# Reshaping a minibinder for a Geobacillus DUF2642 protein

Target, a DUF2642 domain-containing protein from Geobacillus: MDFAATFEEQLRRLIGETLQVATDNNLIEGQLTDVEDGTIEIQAEAGGYERETRTVLIPLTAVNFVREV

Starting minibinder, 78 residues: SEKEKLERILERLLEMYKENPDKNIDILFNFKDEKELKLMIQIVEKIFEIAKKKELEEDKEDIEFIKSVLEILKEYLQ

Structure prediction before any mutation:
């Protein structure tokens, strides 16, 4: 089994979903908007009054797991 | 070490569960290879055995969550 390719393929099926993305040092929550070139794109809310979001780019190799919210 | 990394990953997962025990267990793990997966299974099995041995009522939901994680991990071996 190619674990890395399987993980990437399963993530692509989750584009549009809100996820919690766990790395060694961070937990990023936001909408998964793209999976490309060994990188995932998360639209994470910065918190605060309203509509402040940040695009967070995370290498696939840095992701330990994801959880659907 | 690899074992220590996997233990920290599991600790984070348990913390997330306790913060929101609504128990969305749709978890997708990123394993590098079968060796890493099998090591995680061993760690979770050990934690499950320890938790069952204590059998405290307040741990009952934690035990069910740990069992669910173990079942998810074992499906990766298929």
């Amino acid at each position: 089994m190619d674990f890395a390719a399987t993980f990437e393929e399963q993530l692509r099926r989750l584009i549009g979903e809100t996820l919690q993305v766990a790395t060694d040092n961070n937990l990023i929550e936001g909408q998964l908007t793209d999976v490309e070139d060994g990188t995932i794109e998360i639209q994470a809310e910065a918190g605060g009054y309203e509509r402040e979001t940040r695009t967070v780019l995370i290498p696939l190799t840095a992701v330990n797991f994801v959880r659907e919210v | 070490s690899e074992k220590e990394k996997l233990e920290r990953i599991l600790e984070r997962l348990l913390e997330m569960y306790k913060e929101n025990p609504d128990k969305n267990i749709d978890i997708l793990f990123n394993f590098k290879d079968e060796k890493e997966l099998k090591l995680m299974i061993q760690i979770v099995e050990k934690i499950f055995e320890i938790a069952k041995k204590k059998e405290l009522e307040e741990d009952k939901e934690d035990i069910e969550f740990i069992k669910s994680v173990l079942e998810i991990l074992k499906e990766y071996l298929q």

The binder's strand pairs with the target strand running from Asn64 to Glu68. Its first helix covers target Phe65, while its strand and second helix meet target Phe7 and Phe3, respectively. Every structure and binding verdict here comes from computation, not measurement. All mutations are in the binder, and each mutant is made from, and compared with, the best design so far.

## The first helix and the approach to the strand

Q: Binder Arg12 hydrogen-bonds to the target backbone at Thr23, Asp24 and Asn26 and touches Phe65. Its helix neighbour Met16 rests against target Gln20, Leu27, Phe65 and Arg67, and loop residue Lys32 grazes target Phe3. Does Arg12→Leu/Met16→Ala/Lys32→Ser bring about stronger predicted binding than the starting design's?

A: Yes, stronger binding is predicted, and all three mutations are carried forward. Leu12 keeps only target Phe65. Ala16 touches target Leu27 and Phe65 and forms backbone hydrogen bonds with Gln20 and Arg67, while binder Asn20 now reaches target Arg67 and Val69. Smaller side chains may let the helix settle closer, though no single mutation can be credited.

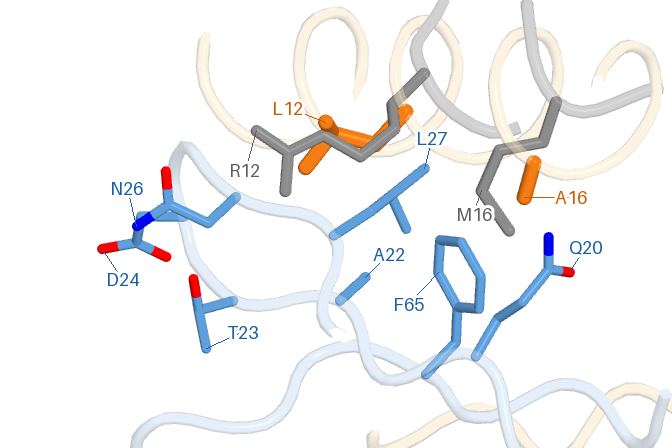
Arg12→Leu/Met16→Ala, with old side chains gray, new ones orange, and target residues, including Gln20, Leu27 and Phe65, blue. Throughout, dashed lines are the polar contacts of just the one model drawn; the discussion ignores those that don't recur across predictions.

Q: Binder Glu19, in the first helix, lies near the like-charged target Glu29. In the loops, Asn20 contacts target Arg67 and Val69, and Ser32 brushes target Phe3. Would Glu19→Tyr/Asn20→Leu/Ser32→Phe be a gain or a loss for predicted binding?

A: A large loss. The mutant cannot be placed reliably on the target, so contacts offer no explanation.

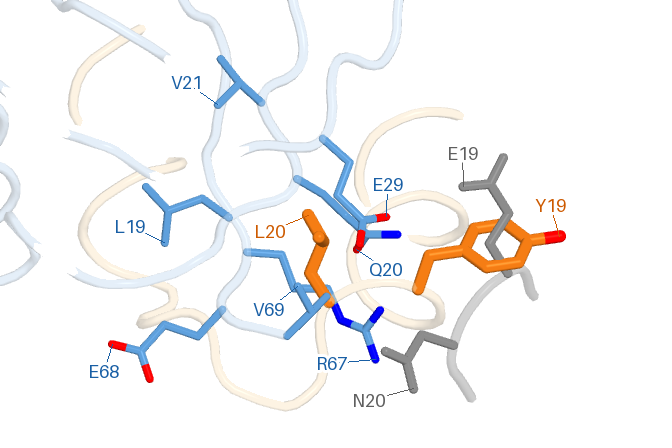
Glu19→Tyr/Asn20→Leu, overlaid on the earlier pose, near target Glu29, Arg67 and Val69.

Q: Ile27, in the binder's strand, lies against target Phe65 and Arg67. What is your verdict on Ile27→Asp: a help, a hindrance, or neither for predicted binding?

A: A severe hindrance, with no convincing complex emerging. Aspartate probably removes nonpolar cover from target Phe65 and puts a charge where shedding water is costly.

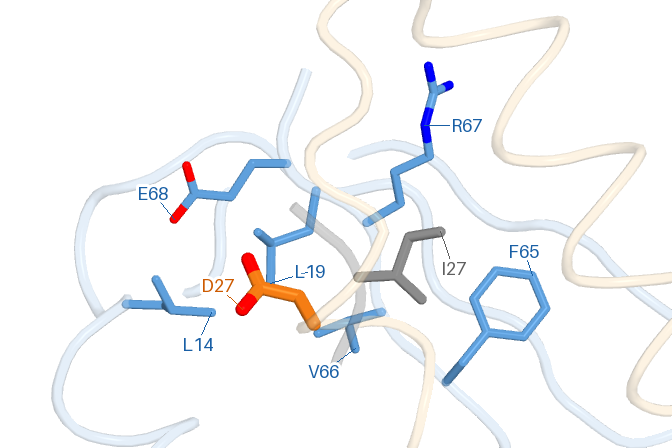
Ile27→Asp, overlaid on the earlier pose, beside target Phe65 and Arg67.

Q: Binder Ile27 meets target Phe65 and Arg67, loop residue Asn24 skims target Arg67 and Glu68, and Glu34, in the second helix, touches target Phe3. Does Asn24→Gln/Ile27→Glu/Glu34→Trp favour predicted binding or disfavour it?

A: It strongly disfavours it, leaving the binder's position uncertain. Another acid at position 27 is the likeliest cause, although the other mutations may contribute.

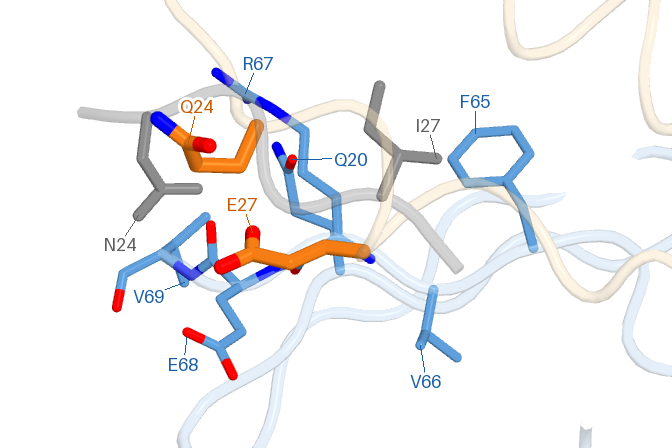
Asn24→Gln/Ile27→Glu, overlaid on the earlier pose, with target Phe65, Arg67 and Glu68.

## Around target Phe65 and Phe7

Q: Leu13, in the binder's first helix, touches target Phe65. I need predicted binding at least as good as that of the best design so far. Does Leu13→Trp clear that bar?

A: No, it falls far short. Trp13 still meets target Phe65, and binder Glu19 gains a hydrogen bond to target Gln20. However, binder Ala16 loses its bond to that glutamine, and binder Asn20 leaves target Val69. The bulky indole may shift the helix.

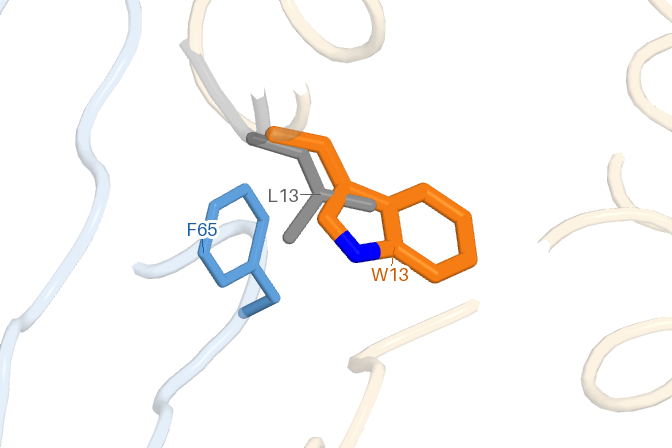
Leu13→Trp beside target Phe65.

Q: Binder Ile9, in the first helix, contacts target Asn64 and Phe65. Strand residue Phe29 also meets target Phe65, and Glu34 meets target Phe3. How would you characterise the effect of Ile9→Leu/Phe29→Ser/Glu34→Asp?

A: Very unfavourable: predicted binding suffers, and no dependable arrangement is found. Losing the Phe29 ring plausibly opens the nonpolar cluster around target Phe65, but that mutation is not tested alone.

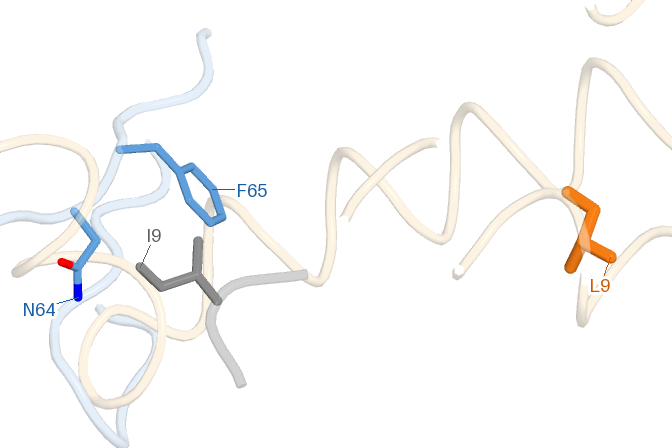
Ile9→Leu, overlaid on the earlier pose, next to target Asn64 and Phe65.

Q: Binder strand residue Asn30 touches target Phe7, pairs with Asn64, and hydrogen-bonds to the target backbone at Leu60 and Val63. Binder Asn24 skims target Arg67 and Glu68, and Tyr76, in the third helix, grazes target Met1 and Phe3. Does Asn24→Lys/Asn30→Phe/Tyr76→Phe bring about stronger predicted binding?

A: No, predicted binding weakens greatly, and the complex is poorly defined. Phenylalanine cannot reproduce the hydrogen bonds of the Asn30 amide, a likely but unproven cause.

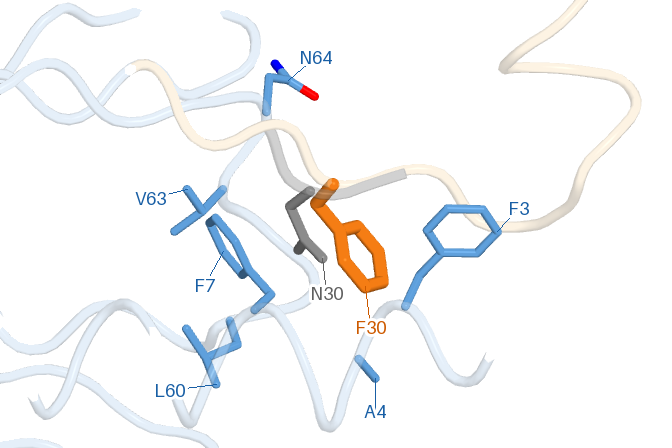
Asn30→Phe among target Phe7, Leu60, Val63 and Asn64.

Q: Binder Leu13 offers target Phe65 a nonpolar surface. Would Leu13→Gln be a gain or a loss for predicted binding?

A: A large loss, with no trustworthy placement of the binder. Since polar glutamine and bulky tryptophan both fare badly, this position seems to need a hydrophobic side chain of moderate size.

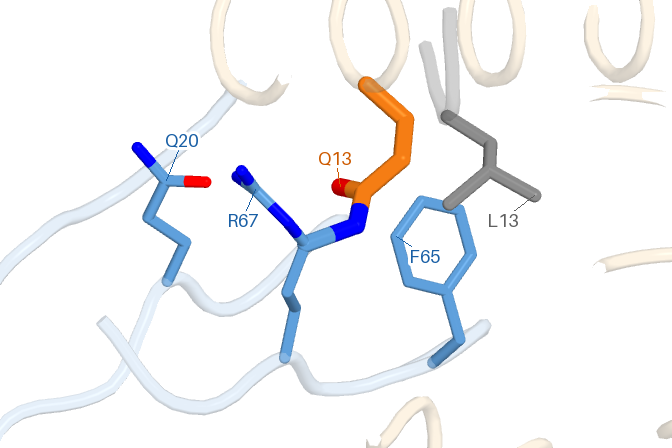
Leu13→Gln with target Gln20, Phe65 and Arg67.

## The paired strands and their flanks

Q: Binder Leu28 pairs its backbone with target Val66 and lies against target Phe7, Gln10, Leu11 and Val66. Is Leu28→Ala a help, a hindrance, or neither for predicted binding?

A: A help, and it is carried forward. Ala28 retains the pairing and the contacts with target Phe7 and Gln10. Binder Asp22 gains a backbone hydrogen bond with target Arg67, and binder Tyr76 a hydrogen bond to target Gln10. Trimming the side chain may let the surrounding surfaces fit together better.

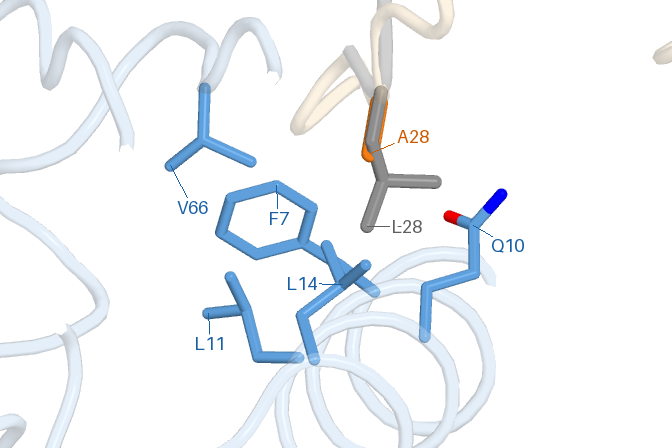
Leu28→Ala facing target Phe7, Gln10, Leu11 and Val66.

Q: Binder Glu19 sits near target Glu29, strand residue Asp26 pairs with target Glu68, and Asn30 bonds to target Leu60, Val63 and Asn64. Does Glu19→Trp/Asp26→Trp/Asn30→Ile favour predicted binding or disfavour it?

A: It disfavours it heavily, and no credible docking results. Once again a mutant lacking the Asn30 amide does poorly, though the new tryptophans could also be responsible.

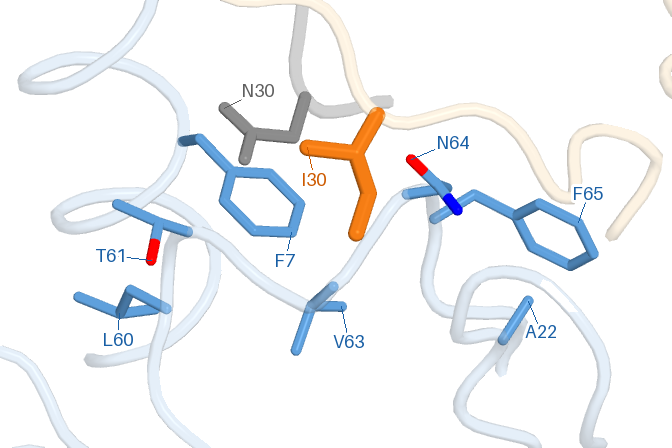
Asn30→Ile, overlaid on the earlier pose, among target Phe7, Leu60, Val63 and Asn64.

Q: Binder Leu12 touches target Asn25 and Phe65, loop residue Asp22 bonds with target Arg67, and Tyr76 with target Gln10. Is Leu12→Tyr/Asp22→Trp/Tyr76→Glu predicted to bind at least as well as the best design so far?

A: No, it falls well short. Tyr12 spreads over target Asn25, Asn26, Leu27 and Phe65, bonding to the backbone at Asn25 and Asn26. Trp22 and Glu76, however, lose their predecessors' hydrogen bonds, and those losses may outweigh the added contact.

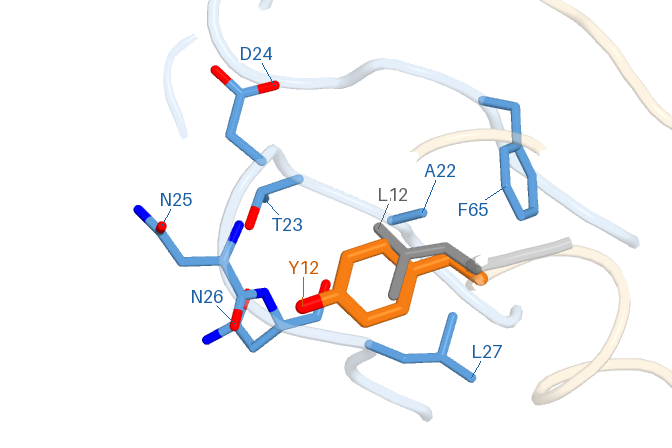
Leu12→Tyr beside target Asn25, Asn26, Leu27 and Phe65.

## Around target Arg67 and Glu68

Q: Tyr17, in the binder's first helix, makes only glancing contact with target Arg67. How would you characterise the effect of Tyr17→Phe?

A: Unfavourable: predicted binding suffers. Phe17 makes the same marginal contact, while binder Asp22 loses its bond with target Arg67. The hydroxyl might help position the nearby loop, but direct contacts do not explain the result.

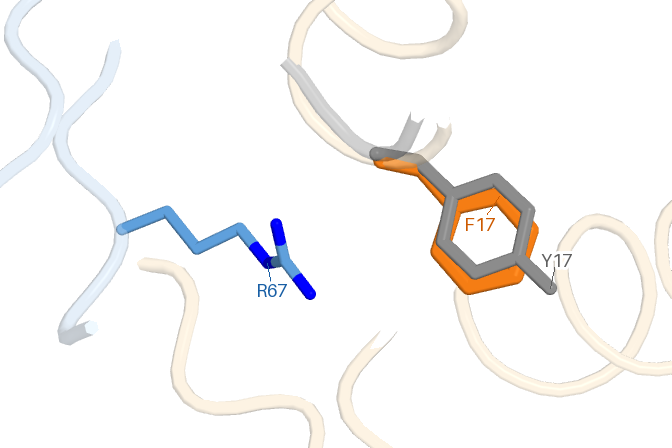
Tyr17→Phe near target Arg67.

Q: Binder Asp22 bonds with target Arg67, Asp26 pairs with target Glu68 despite their like charges, and loop residue Asp33 brushes target Phe3. Does Asp22→Gly/Asp26→Lys/Asp33→Ser bring about stronger predicted binding?

A: No; it roughly matches the best design so far and is not kept. Lys26 preserves the pairing without the repulsion, Gly22 loses the bond with target Arg67, and Ser33 stays peripheral. These effects may cancel, or each may be small.

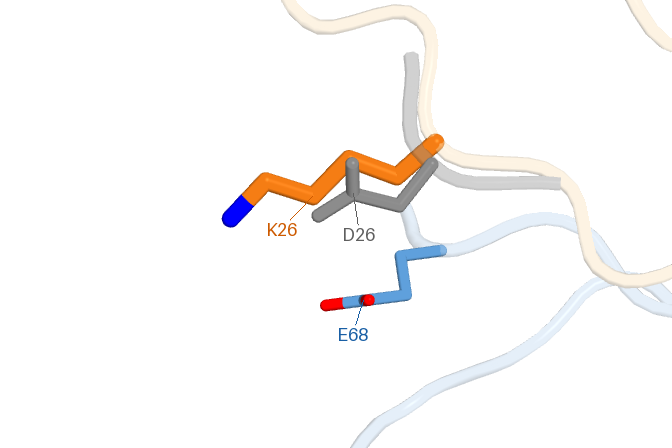
Asp26→Lys opposite target Glu68.

Q: In the binder's loops, Asn20 contacts target Arg67 and Val69, Ile25 grazes target Arg67, and Phe31 rests on target Phe3. Would Asn20→Glu/Ile25→Val/Phe31→Leu be a gain or a loss for predicted binding?

A: A large loss, without a reliable complex to inspect. Glu20 may repel target Glu29, and the smaller side chains at 25 and 31 may loosen the packing.

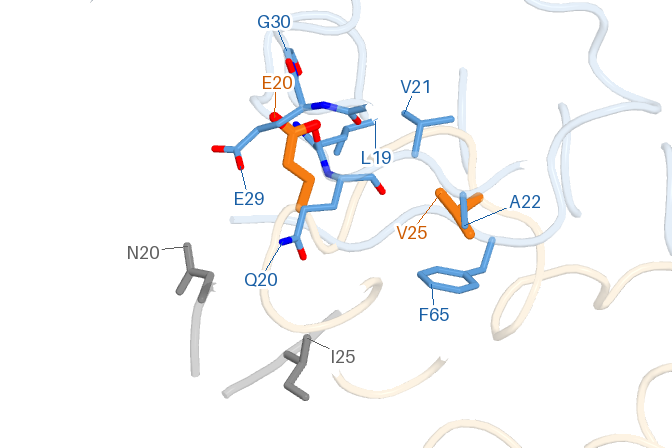
Asn20→Glu/Ile25→Val, overlaid on the earlier pose, with target Gln20, Glu29 and Phe65.

Q: Binder Asp26 holds a negative charge beside its strand partner, target Glu68. What is your verdict on Asp26→Asn: a help, a hindrance, or neither for predicted binding?

A: Neither, really, so the best design so far stands. Binder Asn26 keeps the pairing and adds a hydrogen bond to target Glu68. With aspartate, lysine and asparagine all tolerated, charge here appears to matter little.

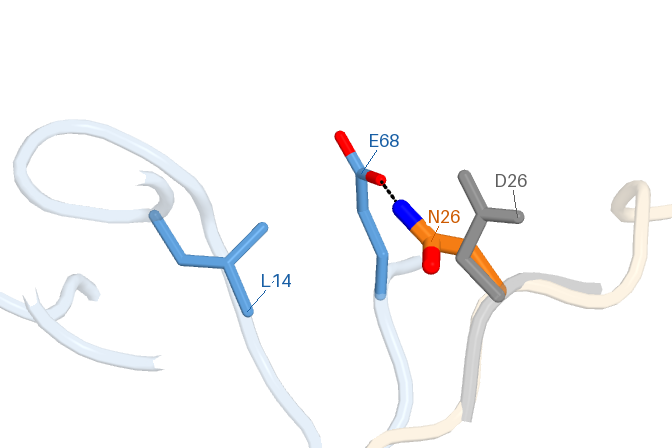
Asp26→Asn with target Leu14 and Glu68.

Q: Binder Tyr17 skims target Arg67, Asn20 contacts target Arg67 and Val69, and Glu34 touches target Phe3. Does Tyr17→Gln/Asn20→Glu/Glu34→Leu favour predicted binding or disfavour it?

A: It disfavours it. Gln17 hydrogen-bonds to target Arg67 and Leu34 still meets target Phe3, but Glu20 leaves target Val69 and sits near Glu29. Binder Ala16 also loses target Gln20 and Phe65. Repulsion between the acids may displace the helix end, although removing Tyr17 could matter too.

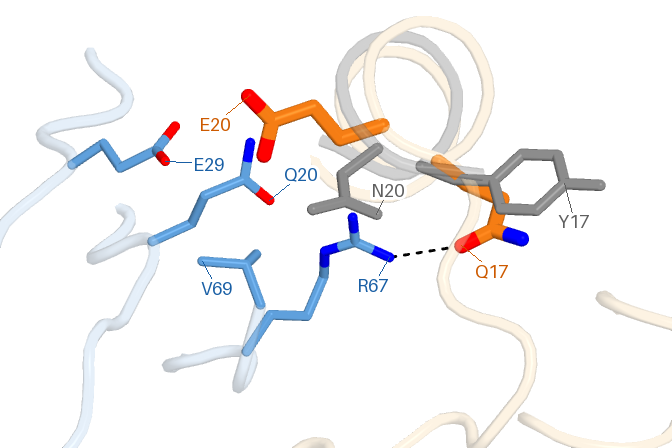
Tyr17→Gln/Asn20→Glu near target Glu29, Arg67 and Val69.

Q: Binder Ile27 lies against target Phe65 and Arg67, Ala28 meets target Phe7, Gln10 and Val66, and Asp33 brushes target Phe3. Does Ile27→Pro/Ala28→Val/Asp33→Met at least match the best design so far in predicted binding?

A: No, it falls far short. Val28 keeps its position's contacts, but Pro27 hardly reaches the target, Met33 has no consistent partner, and binder Asp26 unpairs from target Glu68. Proline, with its constrained backbone and missing amide hydrogen, probably distorts the strand.

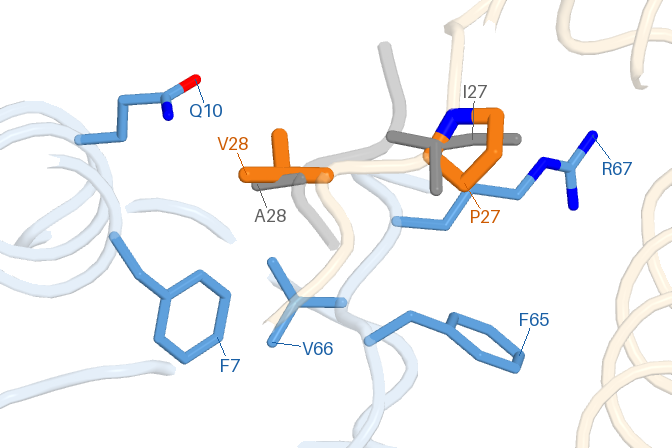
Ile27→Pro/Ala28→Val with target Phe7, Phe65, Val66 and Arg67.

Q: Binder Leu12 touches target Asn25 and Phe65, Asn20 contacts target Arg67 and Val69, and Asp26 pairs with target Glu68. How would you characterise the effect of Leu12→Gln/Asn20→Lys/Asp26→Asn?

A: Favourable: predicted binding improves, and all three mutations are kept. Gln12 touches target Ala22 and Phe65 and hydrogen-bonds to the target backbone at Thr23 and Asn26. Lys20 adds a salt bridge with target Glu29, and binder Asn26 bonds to target Glu68. Because Asp26→Asn alone is neutral, the gain probably involves Gln12, Lys20 or both.

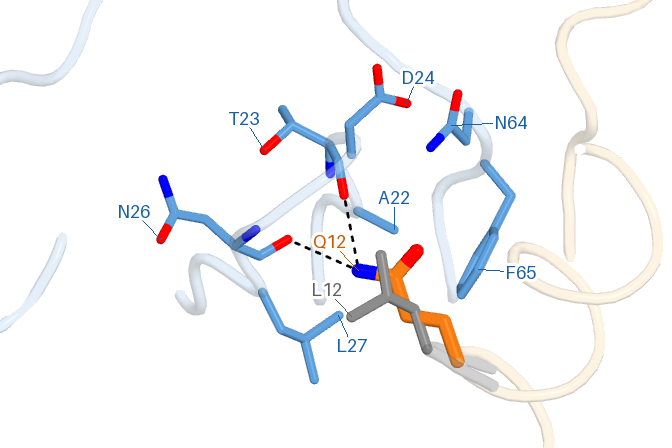
Leu12→Gln beside target Ala22, Thr23, Asn26 and Phe65.

## The whole interface

The best design overall carries Arg12→Gln/Met16→Ala/Asn20→Lys/Asp26→Asn/Leu28→Ala/Lys32→Ser and is predicted to bind far better than the starting design.

Its sequence: SEKEKLERILEQLLEAYKEKPDKNINIAFNFSDEKELKLMIQIVEKIFEIAKKKELEEDKEDIEFIKSVLEILKEYLQ

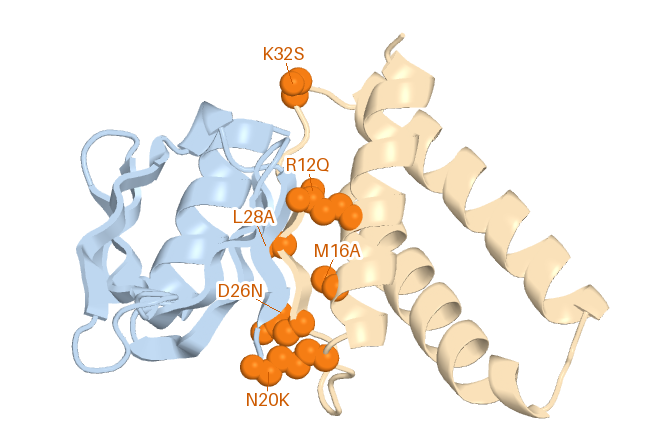
The final complex, with the target pale blue, the binder pale orange, and side chains that differ from the start as orange spheres.

The predictions favour a binder strand whose positions 26, 28 and 30 pair with target Glu68, Val66 and Asn64. Position 26 accepts polar side chains of varied charge, 28 does better with alanine than leucine, and 30 appears to suit asparagine, which reaches the target backbone. Hydrophobic binder residues Ile9, Leu13, Ile27 and Phe29 surround target Phe65, while binder Phe31, Glu34 and Leu37 cover target Phe3.

At the rim, the favoured binder has a hydrogen-bonding glutamine at 12, a small residue at 16, a positive charge at 20 facing target Glu29, and Tyr76 beside target Gln10, though these are tested only in combinations. Tyrosine is preferred to phenylalanine at 17.

The predictions argue most directly against a bulky or polar residue at binder position 13 and an acid at 27. Combined mutants also caution against proline at 27, an acid at 20, and hydrophobic replacements for Asn30.